Biochemist: The target is kinase-associated lipoprotein B: MSTFETGSIVKGFYKTGVYIGEITACRPQHYLVKVKAVLTHPAQGDLHHPKQADVPFFHERKALAYGEQTNIPHHMVKPYDGEVPDYTESLREATAQMRAKLNEDGSEWAKRSLHNLDILEKEYFNRP

The starting minibinder is: QFERYARRIIRRTPRRYRRALRRIRRFARSLAEGYGEDGEFLALAIFYNALEEFEEEQQQQQQQ

Co-folded model of the target and the binder:
């Protein structure tokens, strides 16, 4: 099962997001992964009440930051063979992809998720 | 692979929680649609993460 070593560039699946990162430590049940790029932005809302807008707390979830390190279970790590994109550009693309999917969805859950995304994009990209 | 994993976990879960886990399974699958080859992995990661959060919340409620 564990086939990666430190220095490996991998695709890591952390919570509801997908990242490109570098393995910086190999631990018994996890790899420590240092984030280099965002492939999929985290889902919004309550994972215990999926696709429901009417929940007590509709969670706002930020993507992991460039250089942030987190533990990812061994089985949630895949080889990555591509070029590592610029972090800021990858985040812009990931948020754009998420926005497109939410617009296609059209549900109340999607509308609340889009509201969160609007707030997050202001934080990520320093928008007034 | 995701469906087989999720079905096994749900069958081993106390009956009162199975409906919640089936909703999470559908959610994970739905979020993973459109991600091609990564879809199975993404669904698995979402389900696993939600399951961990669910189990942590149940343990806290039982120990209050």
């Amino acid at each position: 099962m564990s086939t990666f070593e430190t220095g490996s560039i991998v695709k890591g699946f952390y919570k509801t997001g997908v990242y490109i990162g570098e393995i910086t430590a190999c631990r018994p049940q996890h790899y420590l992964v240092k984030v280099k790029a965002v492939l999929t932005h985290p889902a919004q809302g309550d994972l215990h009440h999926p696709k429901q807008a009417d929940v007590p707390f509709f969670h706002e979830r930020k993507a992991l930051a460039y250089g942030e390190q987190t533990n990812i279970p061994h089985h949630m790590v895949k080889p990555y063979d591509g070029e590592v994109p610029d972090y800021t550009e990858s985040l812009r693309e990931a948020t754009a992809q998420m926005r497109a999917k939410l617009n296609e969805d059209g549900s109340e859950w999607a509308k609340r998720s889009l509201h969160n995304l609007d707030i997050l994009e202001k934080e990520y990209f320093n928008r007034p | 692979q995701f469906e087989r994993y999720a079905r096994r976990i749900i069958r081993r879960t106390p009956r009162r929680y199975r409906r919640a886990l089936r909703r999470i399974r559908r959610f994970a699958r739905s979020l993973a649609e459109g991600y091609g080859e990564d879809g199975e992995f993404l669904a698995l990661a979402i389900f696993y993460n939600a399951l961990e959060e669910f189990e942590e919340e149940q343990q806290q409620q039982q120990q209050q």

Every structure here, and every verdict on whether a substitution helps, harms or preserves binding, is computed rather than measured.

Should the binder with L44A and E57K bind worse than the starting design?

Structural biologist: No, it is predicted to bind about the same. Its third helix loses a leucine and has one charge reversed, but neither version settles convincingly on the target, so there are no contacts to compare. The starting sequence remains the working design.

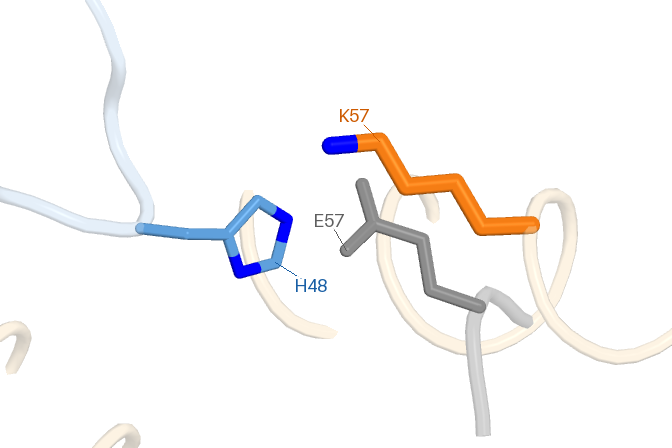
E57K near target H48, with the old side chain in gray, the new one in orange and target residues in blue. Only one of the repeated predictions is pictured each time, with dashes for its possible hydrogen bonds; the discussion ignores those that don't recur across predictions.

Biochemist: Would Y35L with F41M be a gain or a loss?

Structural biologist: A predicted gain, and both enter the working design. The binder now has a credible position on the target. Its M41, in helix 3, rests against target F13, M76 and K78, while its loop residue L35 only grazes target T40 and K101. Flexible methionine may fit where a rigid ring does not, though neither substitution can be credited alone.

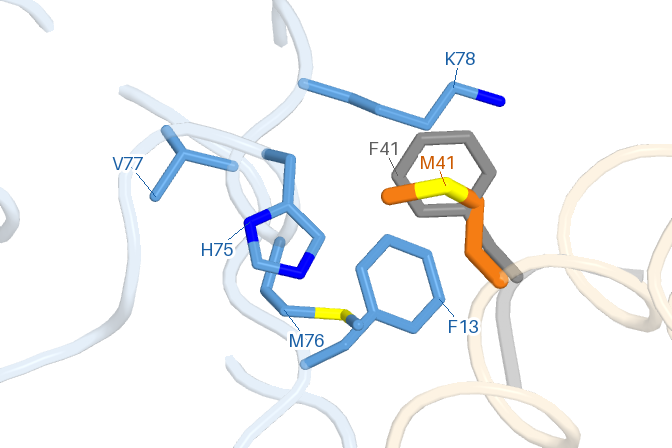
F41M beside target F13, M76 and K78.

Biochemist: What is the effect of L31A, M41R, N49Q and E53Q?

Structural biologist: Negative, by prediction, and the binder can no longer be placed reliably. Beforehand, its L31 in helix 2 meets target A43 and W109. In helix 3, its N49 lies against target K15, and its E53 brushes target L47 and H48. Alanine removes nonpolar bulk, and arginine at 41 would bring positive charge toward target K78. Either could contribute.

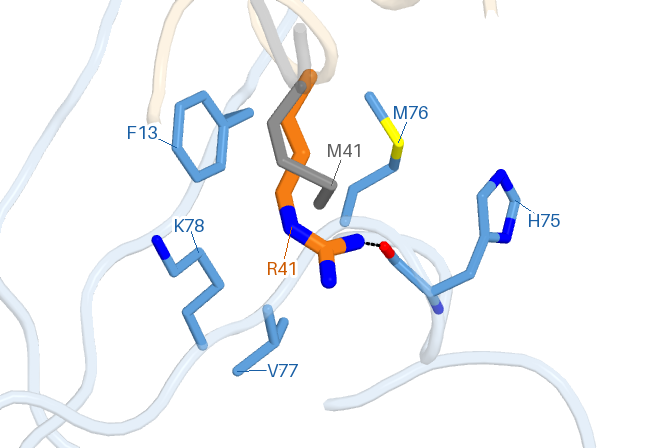
M41R with target F13, M76 and K78.

Biochemist: Will the target be bound less tightly after I46L and E53Q?

Structural biologist: Yes, less tightly in the model, with no dependable bound arrangement. Binder I46 sits against target T16, and leucine's different branching may suit that spot less well. But glutamine also removes the charge at binder position 53, and the two effects cannot be separated.

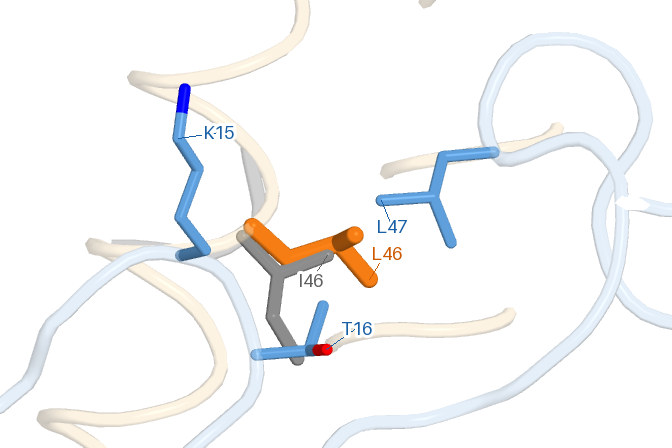
I46L near target K15, T16 and L47.

Biochemist: Does D38Q damage binding?

Structural biologist: It does; predicted binding suffers, and the binder's placement becomes uncertain. Its D38, early in helix 3, touches target F13 and forms salt bridges with target K11 and K78. Neutral glutamine cannot offer those lysines a countercharge, which probably explains the loss.

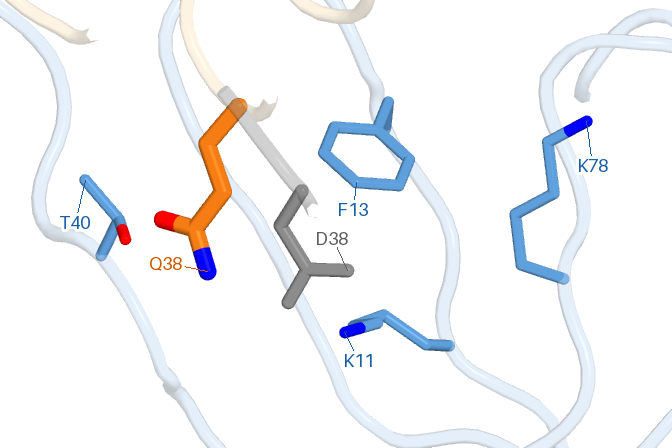
D38Q among target K11, F13 and K78.

Biochemist: Would A45S disrupt binding?

Structural biologist: No, it greatly enhances predicted binding and joins the working design. Serine keeps the alanine's contact between helix 3 and target F13, and adds a hydrogen bond to the backbone of target K15. A hydroxyl seems to supply a polar partner with little extra bulk. Farther along, binder N49 gains contact with target L47 and binder F54 with target H48, although binder E53 now approaches the similarly charged target D46.

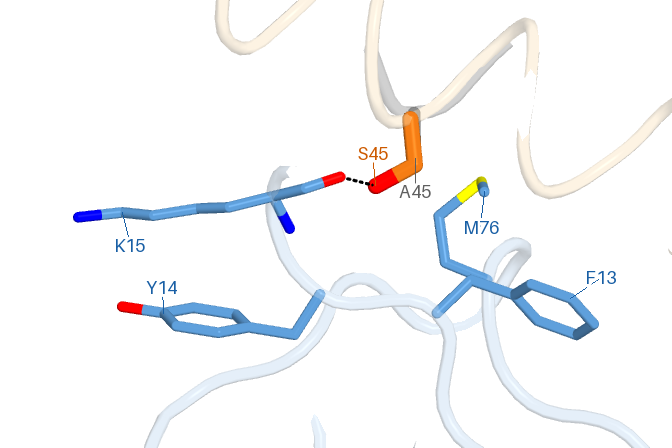
A45S alongside target F13, Y14 and K15.

Biochemist: Should a design with Q1N, M41T, L42M and I46V bind worse than the working design?

Structural biologist: Yes, it is expected to bind far worse. Binder position 1 has no lasting contact either way. T41 and V46 keep their predecessors' partners, while M42 holds target F13 and trades target V18 for T16. Elsewhere, contacts shift, and binder E33 loses a backbone hydrogen bond to target K101. This design alone cannot assign the blame.

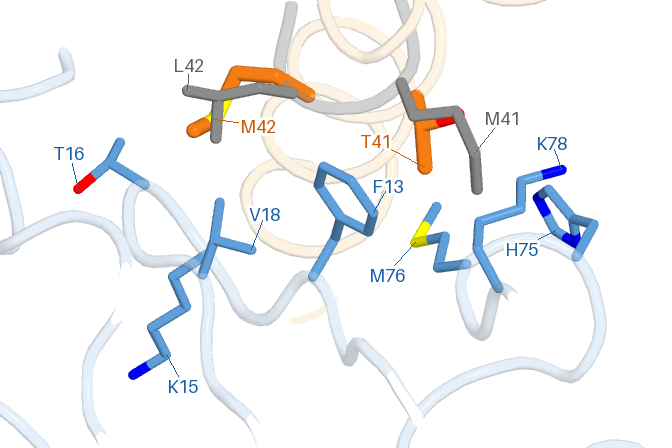
M41T and L42M with target F13, T16, V18 and M76.

Biochemist: Would M41T alone be a gain or a loss?

Structural biologist: A large predicted loss. Threonine still reaches target F13, M76 and K78, but being shorter and more polar, it probably fills the site poorly. Despite some new contacts elsewhere, binder D38 loses its salt bridge to target K78, and binder N49 and A50 part from target L47. This substitution could account for the previous result too.

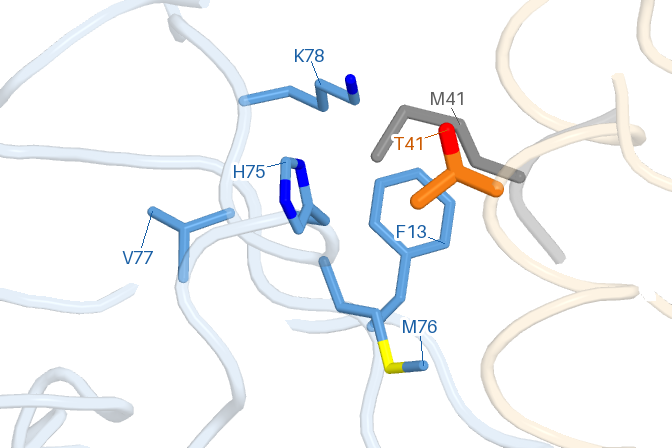
M41T next to target F13, M76 and K78.

Biochemist: What is the effect of T13S with L42F?

Structural biologist: Negative, in the prediction. Binder position 13 lies in a loop and has no stable partner before or after. At 42, phenylalanine keeps leucine's contacts with target F13 and V18 and extends to T16, G17 and T40. The broader contact does not explain the setback, and neither substitution is kept here.

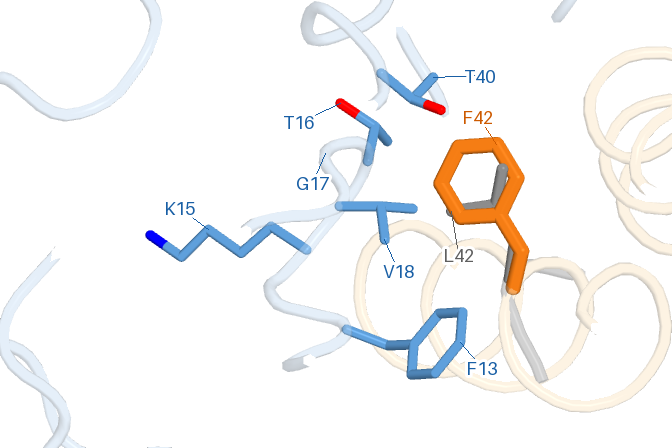
L42F against target F13, T16, G17, V18 and T40.

Biochemist: Will the target be held less tightly after F54L?

Structural biologist: No, about equally tightly, as modelled. Both side chains, late in helix 3, lean on target H48, suggesting that this contact does not need an aromatic ring. The working design retains F54.

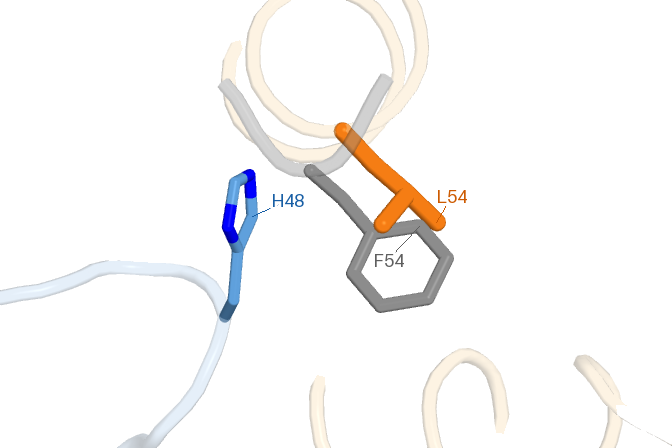
F54L beside target H48.

Biochemist: Do E40P, L42F, I46V and Y48Q damage binding?

Structural biologist: They don't; predicted binding improves, and all four are carried forward. Binder F42 again spreads across target F13, T16, G17, V18 and T40, and V46 maintains the contact with target T16. Binder position 40 remains without a regular partner, and 48 still only skims target H75. Binder S30 also gains a backbone hydrogen bond to target K101.

Proline is often comfortable near the start of a helix, and the smaller valine may make room for the ring one turn away. Those are inferences, but with L42F in both a worse design and a better one, the accompanying substitutions evidently matter.

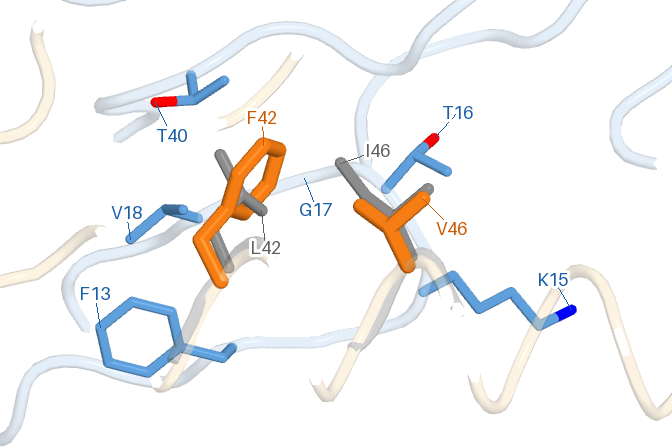
L42F and I46V with target F13, T16, V18 and T40.

Biochemist: Would M41W, L44F, V46T and E53F disrupt binding?

Structural biologist: Yes, predicted binding is severely disrupted, and no trustworthy complex emerges. In the working design, binder M41 fits against target F13 and M76, with binder L44 at the fringe of target H75 and M76, so bulky rings may crowd that patch. Threonine puts a more polar group by target T16, and E53F removes a salt bridge to target R61. The individual costs are unresolved.

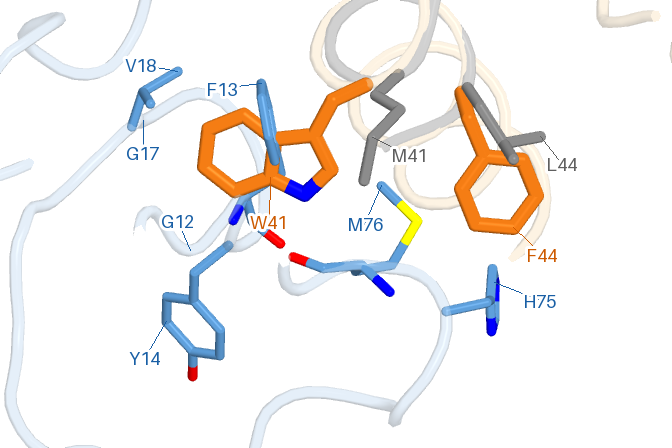
M41W and L44F laid onto the earlier design's pose, near target F13, H75 and M76.

Biochemist: Should the L35R and V46L design bind worse than the working design?

Structural biologist: Yes, far worse by prediction. Where binder L35 hardly reaches target T40, arginine presses against it and forms a hydrogen bond, but also brings positive charge near target K101. Binder S30 and L31 lose their backbone hydrogen bonds to that lysine, and S30 loses its bond to target K51. Repulsion is plausible, although binder L46, still against target T16, may share responsibility.

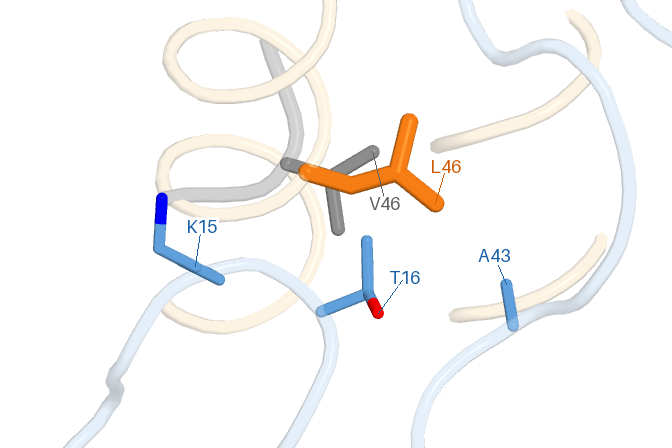
V46L near target K15, T16 and A43.

Biochemist: Would D38Q be a gain or a loss in the present working design?

Structural biologist: A large computed loss. Glutamine stays against target F13, but the salt bridges to target K11 and K78 disappear, as does binder S30's backbone bond to target K101. This single substitution hurts in two backgrounds, which supports a need for aspartate's charge, and perhaps its short reach.

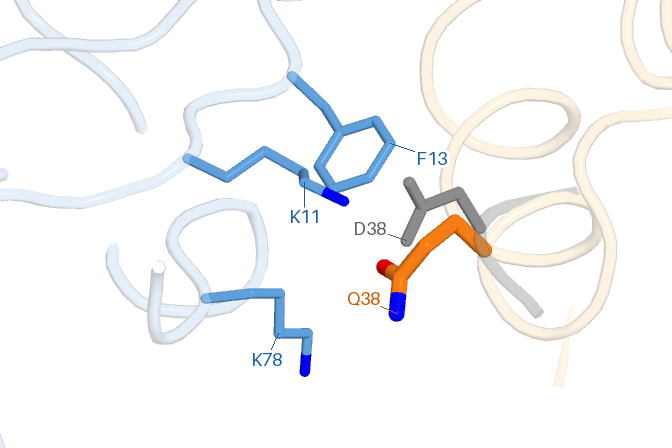
D38Q with target K11, F13 and K78.

Biochemist: What effect do F27V, F42K, S45Q and Q48I have?

Structural biologist: A strongly negative one is predicted, leaving no well-defined binding position. Binder F27, in helix 2, normally nestles against target L47, P50, K51 and W109, and valine would cover less of them. Lysine replaces the broadly contacting ring at 42 with a charged chain, and glutamine may be too long to copy S45's bond to the target K15 backbone. Binder Q48 has only slight contact to lose, but no substitution is isolated here.

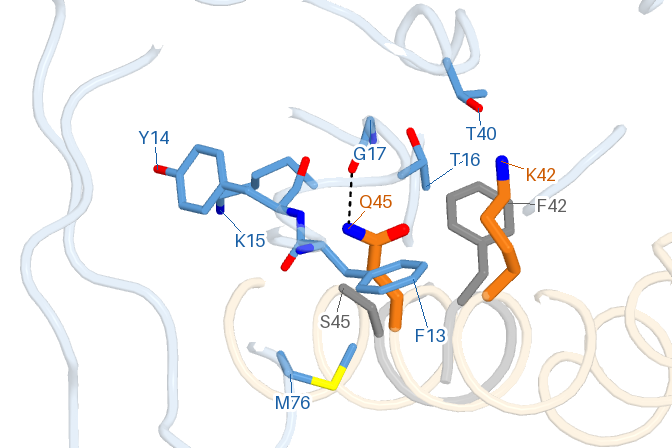
S45Q and F42K among target F13, K15, T16 and T40.

Biochemist: Will the target be bound less tightly after S30I and L35W?

Structural biologist: Yes, much less tightly in the model. Tryptophan makes fuller contact than leucine, lying on target V18 and T40. However, isoleucine in helix 2 gives up S30's hydrogen bonds to target K51 and K101. Binder L31 also loses its backbone bond to K101, and binder F42 leaves target G17. The added packing apparently cannot repay those losses.

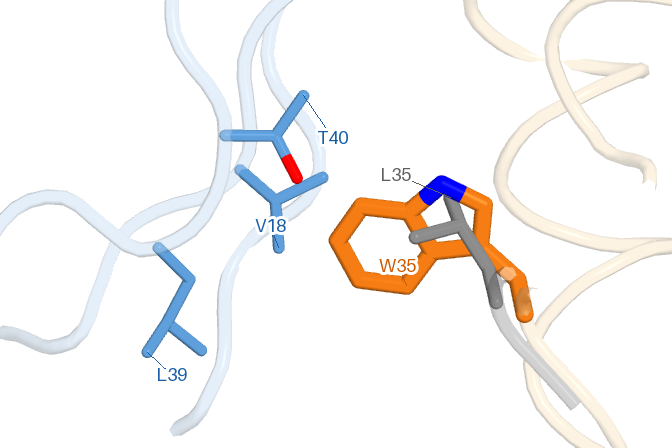
L35W beside target V18, L39 and T40.

Biochemist: Does M41I damage binding?

Structural biologist: It doesn't; predicted binding is stable, and M41 stays. Isoleucine preserves the contacts with target F13 and M76 and also meets K78. It branches near the backbone just as threonine does, so threonine's problem is more likely its size or polarity.

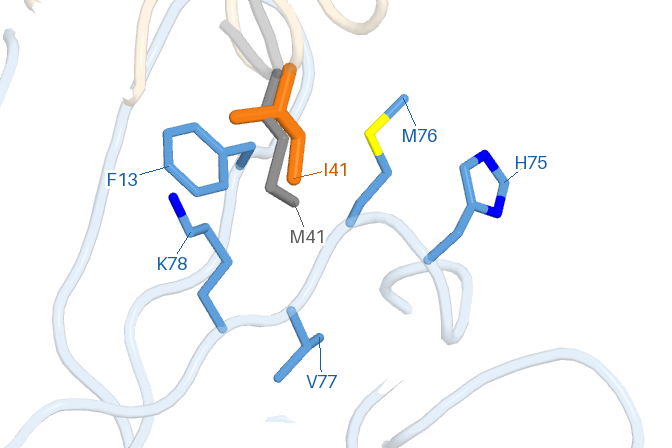
M41I against target F13, M76 and K78.

Biochemist: Would L31I, D38S, V46I and E57D disrupt binding?

Structural biologist: Yes, modelled binding falls sharply. Binder I31 keeps the backbone bond to target K101, I46 stays on target T16, and D57 still hydrogen-bonds to target H48. The clearest difference is at binder position 38, where serine offers a hydrogen bond to target K11 in place of salt bridges to K11 and K78. That makes D38S the likeliest cause, in keeping with D38Q.

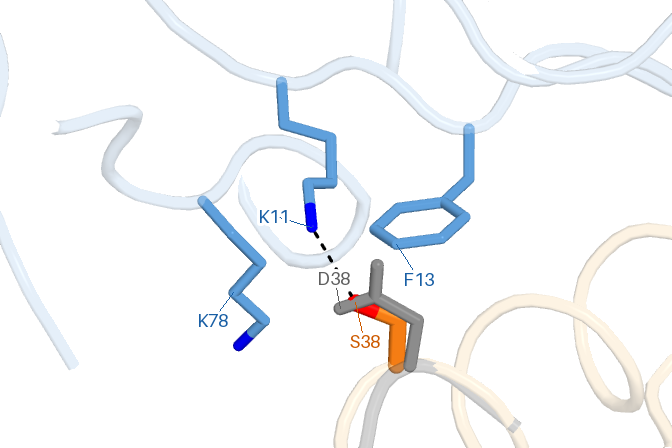
D38S near target K11, F13 and K78.

Biochemist: Should the N49F design bind worse than the working design?

Structural biologist: No, about the same is expected. Both residues lie between helix 3 and target K15 and L47, so the ring finds no new partner. N49 is retained.

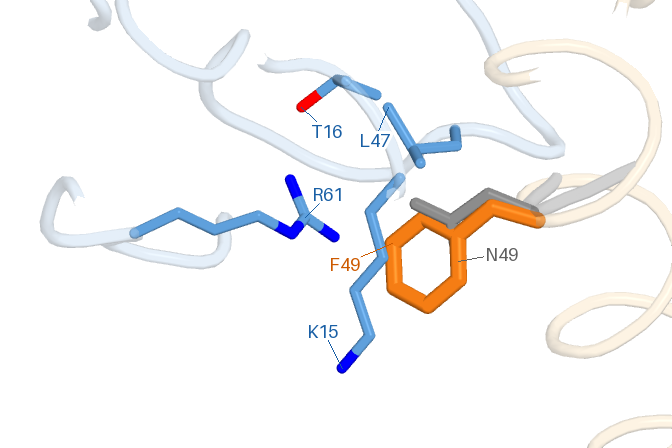
N49F alongside target K15, L47 and R61.

Biochemist: Which design is best overall?

Structural biologist: The one carrying Y35L, E40P, F41M, L42F, A45S, I46V and Y48Q. It has a confidently modelled interface and is predicted to bind far better than the start. Its sequence is: QFERYARRIIRRTPRRYRRALRRIRRFARSLAEGLGEDGPMFALSVFQNALEEFEEEQQQQQQQ

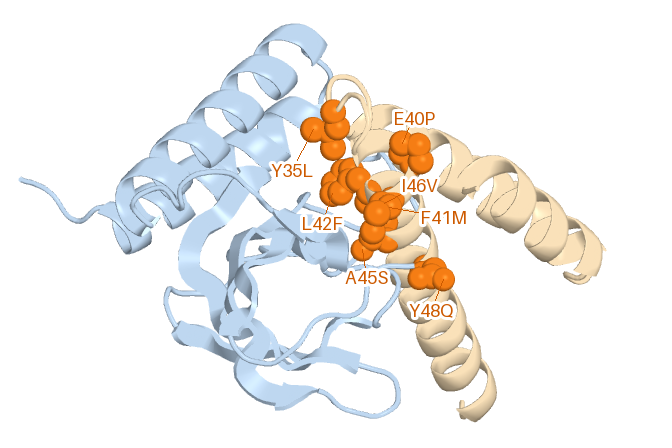
The final complex, with the target pale blue, the binder pale orange and side chains that differ from the start as orange spheres.

Biochemist: What does this target want from a binder?

Structural biologist: The predictions favor an interface carried mainly by helix 3. The best evidence is for aspartate at 38, pairing with target K11 and K78; methionine or isoleucine at 41, against target F13 and M76; and serine at 45, bonding to the target K15 backbone. Phenylalanine at 42 and valine at 46 are favored as part of a combination, while 49 tolerates phenylalanine and 54 leucine.

In helix 2, with less direct support, the models favor an aromatic residue at 27 against target L47, P50 and W109, serine at 30 toward target K51, and intact backbone bonds to target K101. They argue against neutralizing 38 or putting a small polar residue at 41. More tentatively, they discourage charged or very bulky side chains at 35 and 41, even when these add contacts.